Interface edits in a minibinder designed against dihydrofolate reductase

The target was dihydrofolate reductase from Flammeovirgaceae, an enzyme that reduces dihydrofolate to tetrahydrofolate. The site spanned helices, strand segments and a loop, and combined a strongly basic patch with a partly hydrophobic helical face.

Target sequence: MVISMIAAVSENNIIGQDNKLVWNLPTDTQYYKDTVRNKTIIMGRKTAESPDMFFSKKRNILITRKENYQKENFEVTSGLEEALKLTDDNEEVIITGGGQIYKMGMEVADRLYITRVHTEIEGDTSFPMIDPKIWKVTSERKLEANEKNEYSFSFLIYERI

Starting 63-residue binder: PPRLENLSPEDQATLRRQARAWAAGEPYSFTVAIEIAPKYYDAPDFEDVSDRDMDDAFRAFAQ

Backbone model:
């Protein structure tokens, strides 16, 4: 099993504000969809409740501490360990957020799909520090801002050393 | 407001170990700490405990 995380992150490590994205990057949105479409994905309750939630065709697993919580099209679990036990040893599972779930996942993840958005922005939710002693960049592709994508950004793939 | 009475002695000891490691700049487990923090803050979920709340809890338990 490969445990991955996927996030779009500003230069100052912001991933959102008020449970919403703080930019509009259609090219990154499509990259996200293509990456997760056929994977088991794991997320926190607030991410699952987002109006912009994109469902995987495989499995959608939700982590919450709320008792008796149910949500259509999700398998509900009480924590990351329980969520990971539902996955097959031969698959890639992708953690899709939010901030506290990424922090839990950083302890066990093998791969990071990071879209580094080349701006600094104010927000209330951050991505955990990517320690360069633990993580190395294995792929990088920079895209310039254009009429559709508000900022320039880089698609990065990190692998645990 | 935090509620120490919501935590068992075992949970208090666990959070204190993580908080002291955090304060010392030593390895600690965020997962272990965040599993306890919603009870301490009487919060319904992980994401209802903010980054500031976690920092406050670590400072309080590192004493």
């Amino acid at each position: 099993m490969v445990i991955s995380m996927i996030a779009a992150v500003s230069e100052n490590n912001i991933i959102g504000q008020d449970n919403k994205l703080v930019w509009n990057l259609p090219t990154d949105t499509q990259y996200y969809k293509d990456t997760v479409r056929n994977k088991t994905i794991i997320m926190g309750r607030k991410t699952a409740e987002s109006p912009d939630m994109f469902f995987s065709k495989k499995r959608n697993i939700l982590i919450t501490r709320k008792e008796n919580y149910q949500k259509e099209n999700f398998e509900v679990t009480s924590g990351l360990e329980e969520a990971l036990k539902l996955t097959d040893d031969n698959e890639e599972v992708i953690i899709t957020g939010g901030g506290q779930i990424y922090k839990m996942g950083m302890e066990v993840a093998d791969r990071l799909y990071i879209t580094r958005v080349h701006t600094e922005i104010e927000g209330d939710t951050s991505f955990p520090m990517i320690d360069p002693k633990i993580w190395k960049v294995t792929s990088e592709r920079k895209l310039e801002a254009n009429e559709k994508n508000e900022y320039s950004f880089s698609f990065l793939i990190y692998e645990r050393i | 407001p935090p509620r120490l009475e919501n935590l068992s002695p075992e949970d208090q000891a666990t959070l204190r170990r993580q908080a002291r490691a955090w304060a010392a700049g030593e390895p600690y487990s965020f997962t272990v700490a965040i599993e306890i923090a919603p009870k301490y803050y009487d919060a319904p979920d992980f994401e209802d405990v903010s980054d500031r709340d976690m920092d406050d809890a670590f400072r309080a338990f590192a004493q």

All structures and binding effects were computed, and none was measured experimentally.

Initially, the binder's second helix lay against target Lys103, Met104 and Glu107, and the acidic loop after it faced target Arg45, Lys46 and Arg65. Each variant was compared with the parent sequence, the best design up to that point. All edits were in the binder.

D51S replaced an aspartate in the binder's third helix that formed a salt bridge with target Lys103 and hydrogen bonds with Gln100 and Ser126. The edit was predicted to be deleterious. Serine kept only a hydrogen bond to Lys103, suggesting that the charge and reach of the carboxylate mattered.

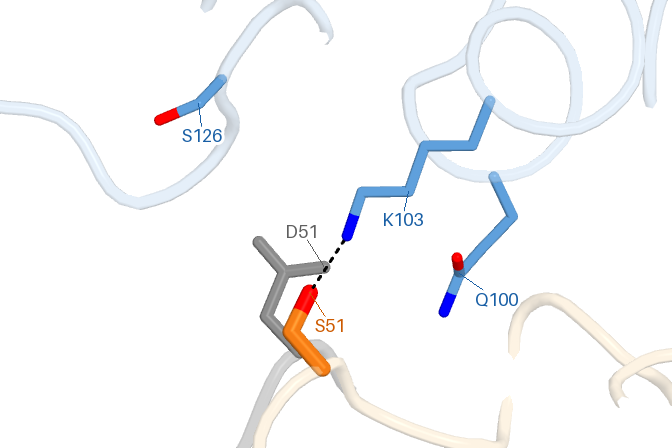
D51S beside target Gln100, Lys103 and Ser126, with the old side chain gray, the new one orange and target residues blue. These views use one predicted model apiece and draw its polar contacts as dashes; the text counts only contacts that most of the models share.

F30W enlarged a second-helix residue that rested on target Lys103 and Met104 and hydrogen-bonded through its backbone to Glu107. It was predicted to be neutral and was not retained. Tryptophan gave up Met104 for packing and a hydrogen bond with Gln100, apparently an even exchange.

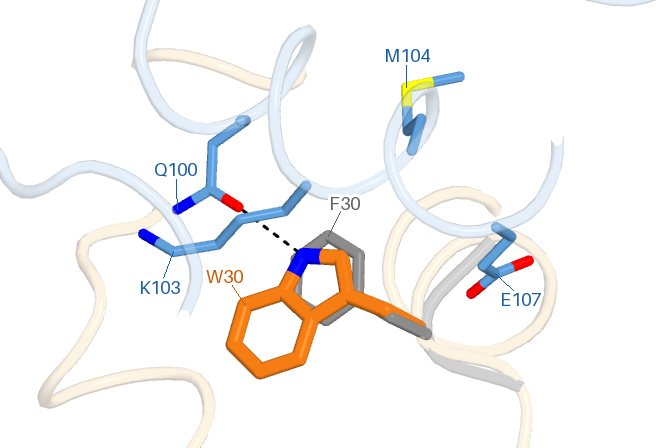
F30W with target Gln100, Lys103, Met104 and Glu107.

E47R reversed the charge of a loop glutamate that lay against target Gly44 and Lys46 and hydrogen-bonded to the backbone of Arg45 and Lys46. This variant was predicted to bind far worse, and no reliable complex emerged. Arginine probably could not accept those backbone hydrogen bonds and was repelled by the basic patch.

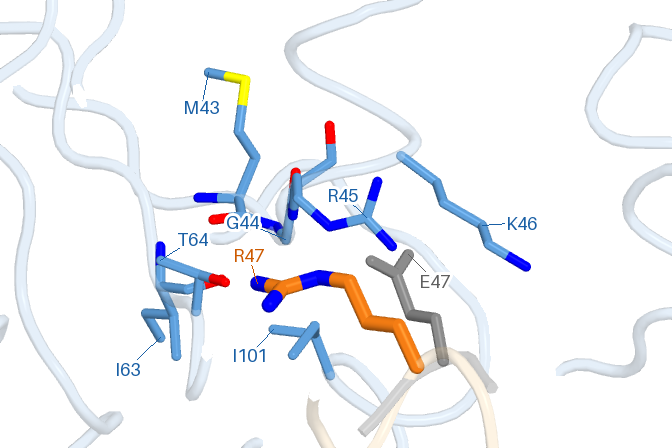
E47R, overlaid on the parent's pose, near target Gly44, Arg45 and Lys46.

D48L removed the neighboring carboxylate, which formed salt bridges with target Arg45 and Lys46. The edit was predicted to be very harmful, leaving the binder's placement uncertain. A hydrophobic leucine would presumably leave both positive charges without their partner.

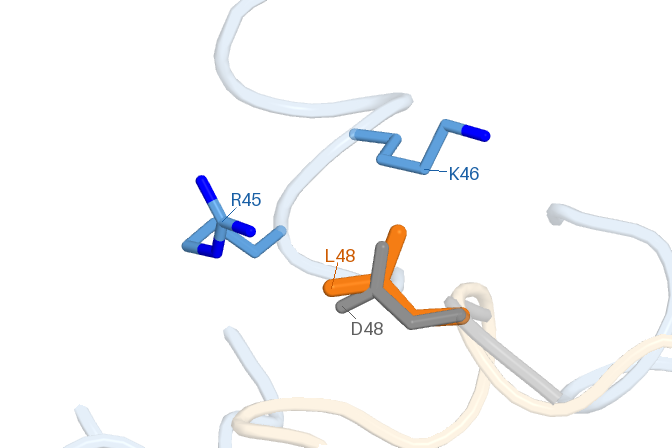
D48L with target Arg45 and Lys46.

F30S took away the ring that covered target Lys103 and Met104. It was expected to hurt binding. Serine preserved only the backbone hydrogen bond to Glu107, and binder Asp51 lost its bond to target Gln100. New packing by binder Thr31, Ile34 and Pro38 seemingly did not make up for the missing ring.

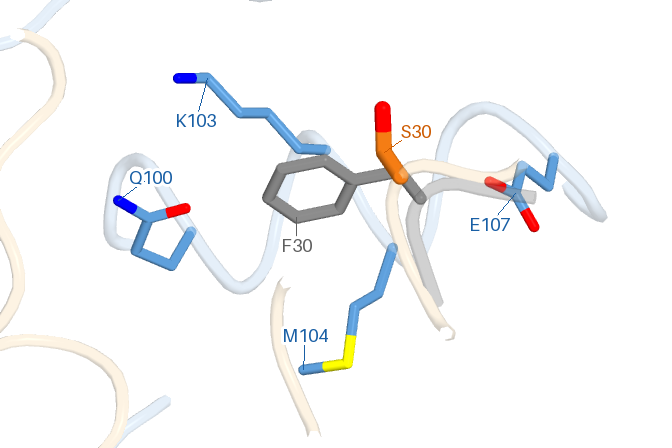
F30S with target Gln100, Lys103, Met104 and Glu107.

P44I changed a loop proline that only grazed target Arg65 and Lys66. The variant was predicted to bind better and became the parent sequence. Isoleucine packed against Lys66, and the backbones of binder Ala43 and Ile44 hydrogen-bonded to Arg65. Binder Pro38 also reached target Arg65, and binder Phe46 reached target Met104. Releasing the proline's constraint may have let the loop settle closer.

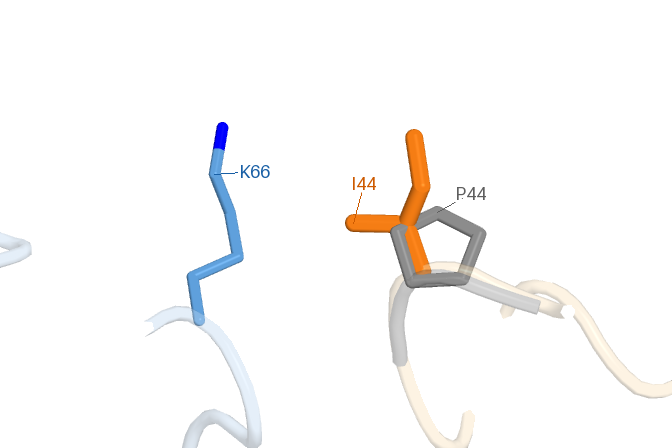
P44I next to target Lys66.

E47D+A60R shortened the glutamate that bound the backbone of target Arg45 and Lys46, and replaced a third-helix alanine with no lasting target contact. Together the edits were predicted to be beneficial, and both were carried forward. Asp47 kept its backbone bond to Lys46 but now hydrogen-bonded to the backbone of target Gly98, Gly99 and Gln100. These lie at the start of a helix, where exposed amides typically suit a carboxylate. Binder Glu35 gained a salt bridge to target Arg65 and binder Phe46 reached target Ile101, while the Arg65 contacts gained with P44I disappeared. Arg60 made no persistent contact, so Asp47 was the likelier contributor, although neither edit was tested alone.

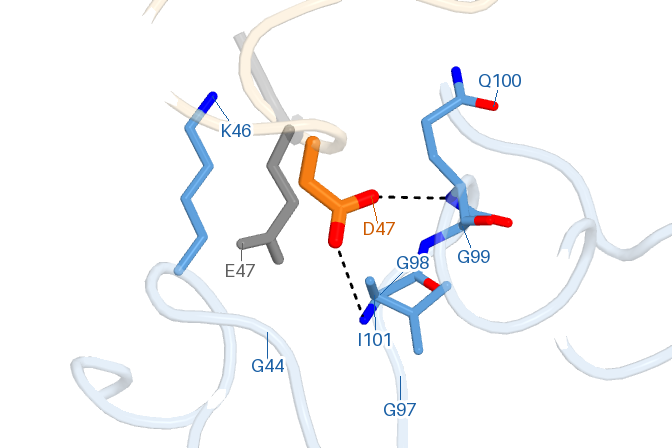
E47D among target Lys46, Gly98, Gly99 and Gln100.

E35Q+D48R neutralized the second-helix glutamate paired with target Arg65 and reversed the charge of the aspartate paired with Arg45 and Lys46. The combination was predicted to be strongly deleterious and yielded no dependable binding mode. Repulsion at binder position 48 would fit the D48L result, but the share due to E35Q was unknown.

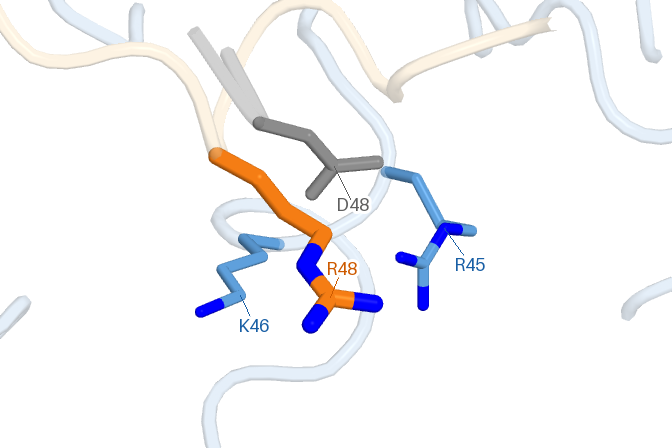
D48R with target Arg45 and Lys46.

D45W+F46Y altered adjacent loop residues. Binder Asp45 had formed a salt bridge with target Arg45 and hydrogen bonds with Thr64 and the Arg65 backbone, while binder Phe46 had nestled against target Ile63, Arg65, Ile101 and Met104. The pair was expected to hurt severely, and the complex could not be modelled with confidence. A bulky indole in place of the carboxylate was a plausible cause, though this variant could not separate the edits.

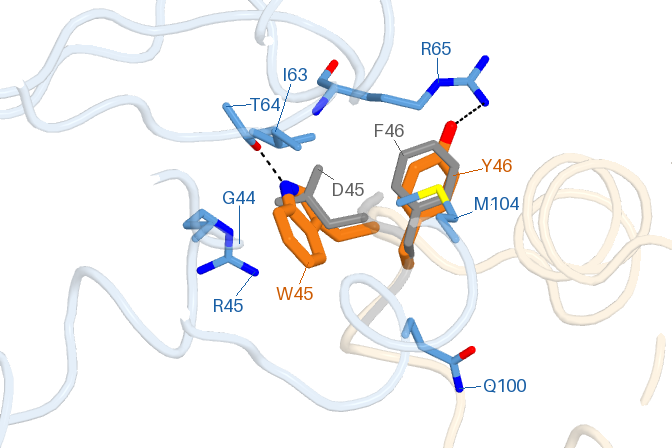
D45W+F46Y near target Arg45, Ile63, Thr64, Arg65 and Met104.

P38M replaced a second-helix proline that had no stable target contact in the parent sequence. The edit was predicted to be highly beneficial and was adopted. Methionine lay against target Arg65, and binder Thr31 reached target Met104, although hydrogen bonds from binder Ser29 to target Glu107 and from binder Asp47 to target Gly98 were lost. The flexible side chain probably covered the aliphatic part of Arg65, and removing proline may also have steadied the helix.

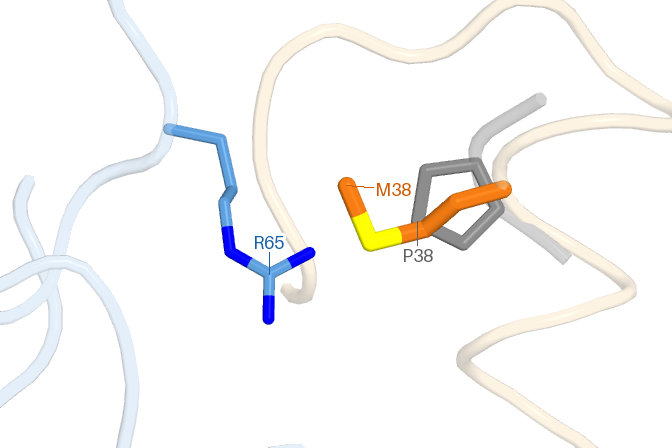
P38M beside target Arg65.

D45E lengthened the binder aspartate that engaged target Arg45, Thr64 and the Arg65 backbone. It was predicted to be harmless but brought no gain, and the parent sequence stood. Glutamate held on to Arg45 and Thr64 but not Arg65. Binder Asp48 lost its salt bridge to target Arg45, while Asp47 regained its bond to target Gly98. Preserving the charge appeared to be enough.

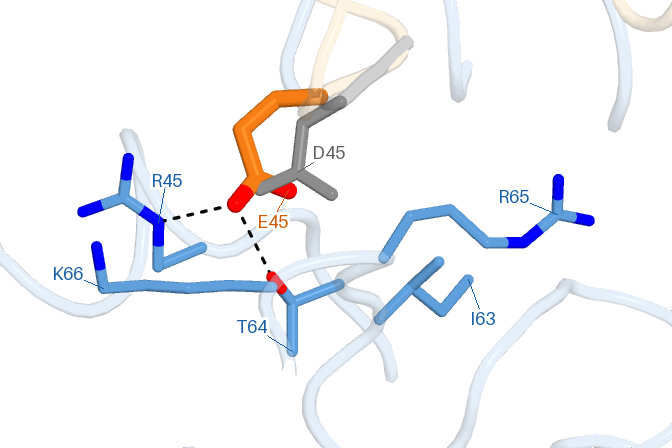
D45E with target Arg45, Thr64 and Arg65.

F30Y+F46Y added hydroxyls to the binder rings resting, respectively, on target Lys103 and Met104 and on Ile63, Arg65, Ile101 and Met104. The net effect was predicted to be neutral, and neither edit was kept. Tyr30 traded Met104 for packing and a hydrogen bond with Gln100, while Tyr46 kept its packing and added a hydrogen bond to Arg65. This tolerance of Tyr46 pointed to tryptophan as the main liability in D45W+F46Y.

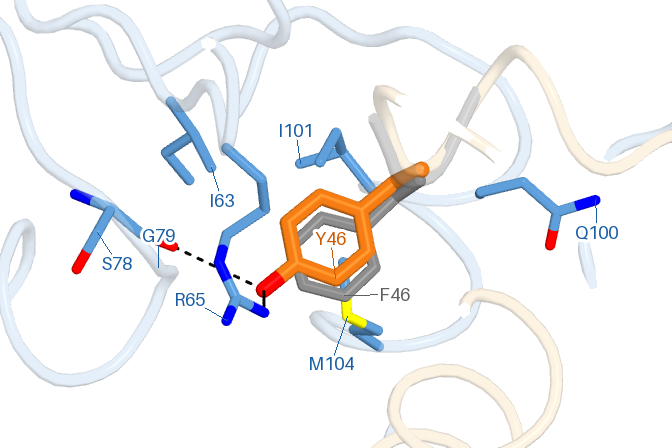
F46Y with target Ile63, Arg65, Ile101 and Met104.

F46V shrank the binder side chain lying among target Ile63, Arg65, Ile101 and Met104. The variant was predicted to bind about as well as the parent sequence, which was retained. Valine left Ile63 and Arg65 but touched Gln100, Ile101 and Met104, while binder Phe30 and Ile44 picked up target Gln100 and Arg65, respectively. A smaller hydrophobic group seemed sufficient, perhaps because its neighbors compensated.

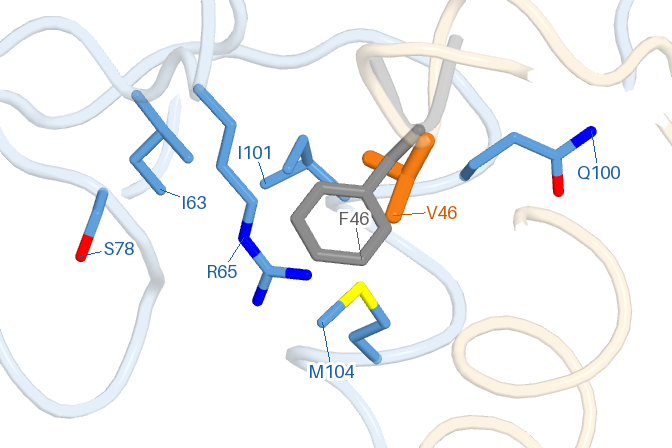
F46V with target Ile63, Arg65, Gln100, Ile101 and Met104.

F30Y alone modified the ring on target Lys103 and Met104. It was expected neither to help nor to hurt and was not adopted. Tyrosine again exchanged Met104 for Gln100, as tryptophan had, suggesting that these aromatic residues were largely interchangeable here.

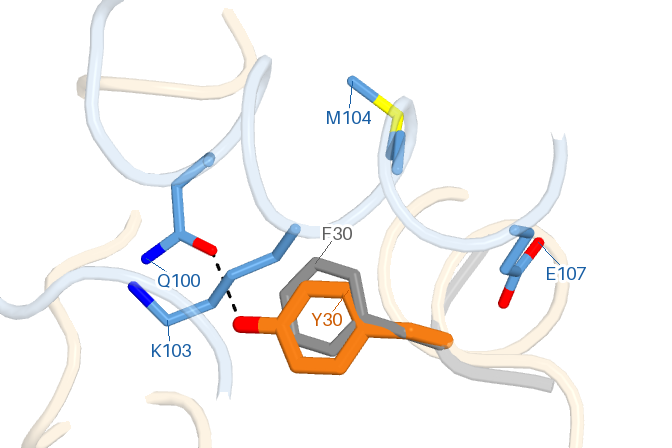
F30Y with target Gln100, Lys103, Met104 and Glu107.

F30L put an aliphatic side chain in place of the same ring on target Lys103 and Met104. Binding was predicted to be much worse. Leucine kept Lys103 and the backbone bond to Glu107 but lost Met104 without gaining Gln100. Binder Asp47 also stopped packing against target Gln100, although binder Ser29 recovered its bond to Glu107. With F30S, this suggested a need for a broad aromatic face, though the contacts did not explain why the penalty was so large.

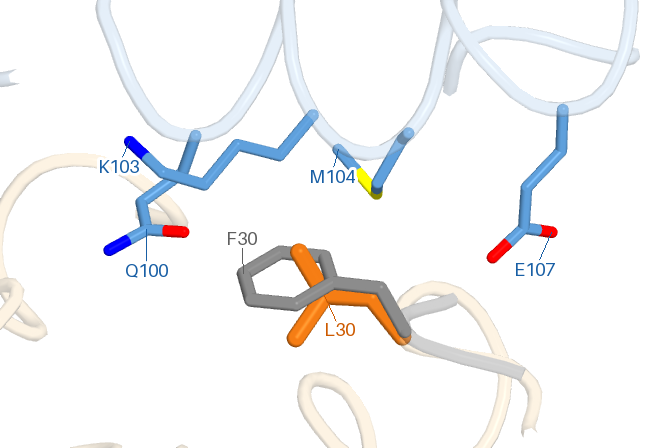
F30L with target Gln100, Lys103, Met104 and Glu107.

D45I substituted a branched hydrophobic residue for the binder aspartate bound to target Arg45, Thr64 and Arg65. The edit was predicted to be harmful. Isoleucine merely packed against Arg45, which also lost its salt bridge with binder Asp48. New hydrogen bonds from binder Ser29 and the Ile44 backbone apparently could not offset the lost charge pairing, consistent with the tolerance of glutamate here.

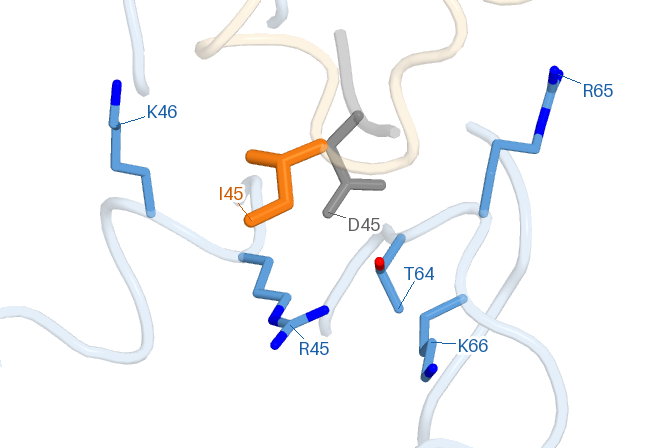
D45I near target Arg45, Thr64 and Arg65.

The best design overall carried P38M+P44I+E47D+A60R. It was predicted to bind far better than the starting design, with a confidently modelled interface.

Final sequence: PPRLENLSPEDQATLRRQARAWAAGEPYSFTVAIEIAMKYYDAIDFDDVSDRDMDDAFRRFAQ

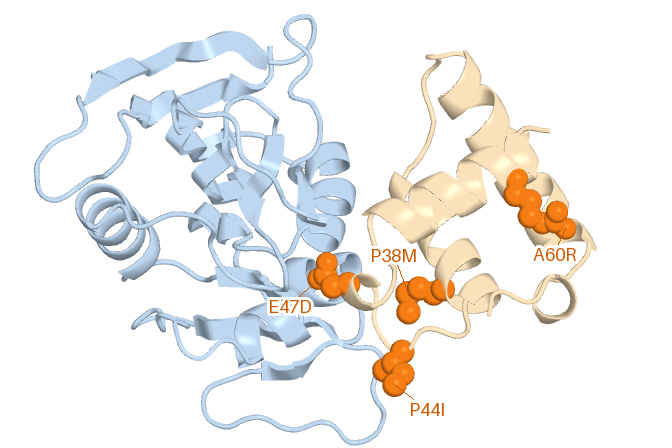
The final complex, with the target pale blue, the binder pale orange and side chains that differ from the start as orange spheres.

Against this target, the predictions favored an acidic binder loop: aspartate or glutamate at position 45 for target Arg45 and Thr64, a carboxylate at 47 (aspartate in the best design) for backbone amides, and aspartate at 48 for target Arg45 and Lys46. Aspartate was also preferred to serine at binder position 51, facing target Gln100, Lys103 and Ser126. The hydrophobic part of the interface called for an aromatic residue at binder position 30, whereas position 46 accepted phenylalanine, tyrosine or valine. Methionine at 38 and isoleucine at 44 were favored over prolines, lying against target Arg65 and Lys66. Binder Thr31, Ile34, Glu35 and Val49 also contacted the target, but their individual importance was not established. The predictions argued against positive or hydrophobic replacements for the loop carboxylates, and against giving up the ring at position 30.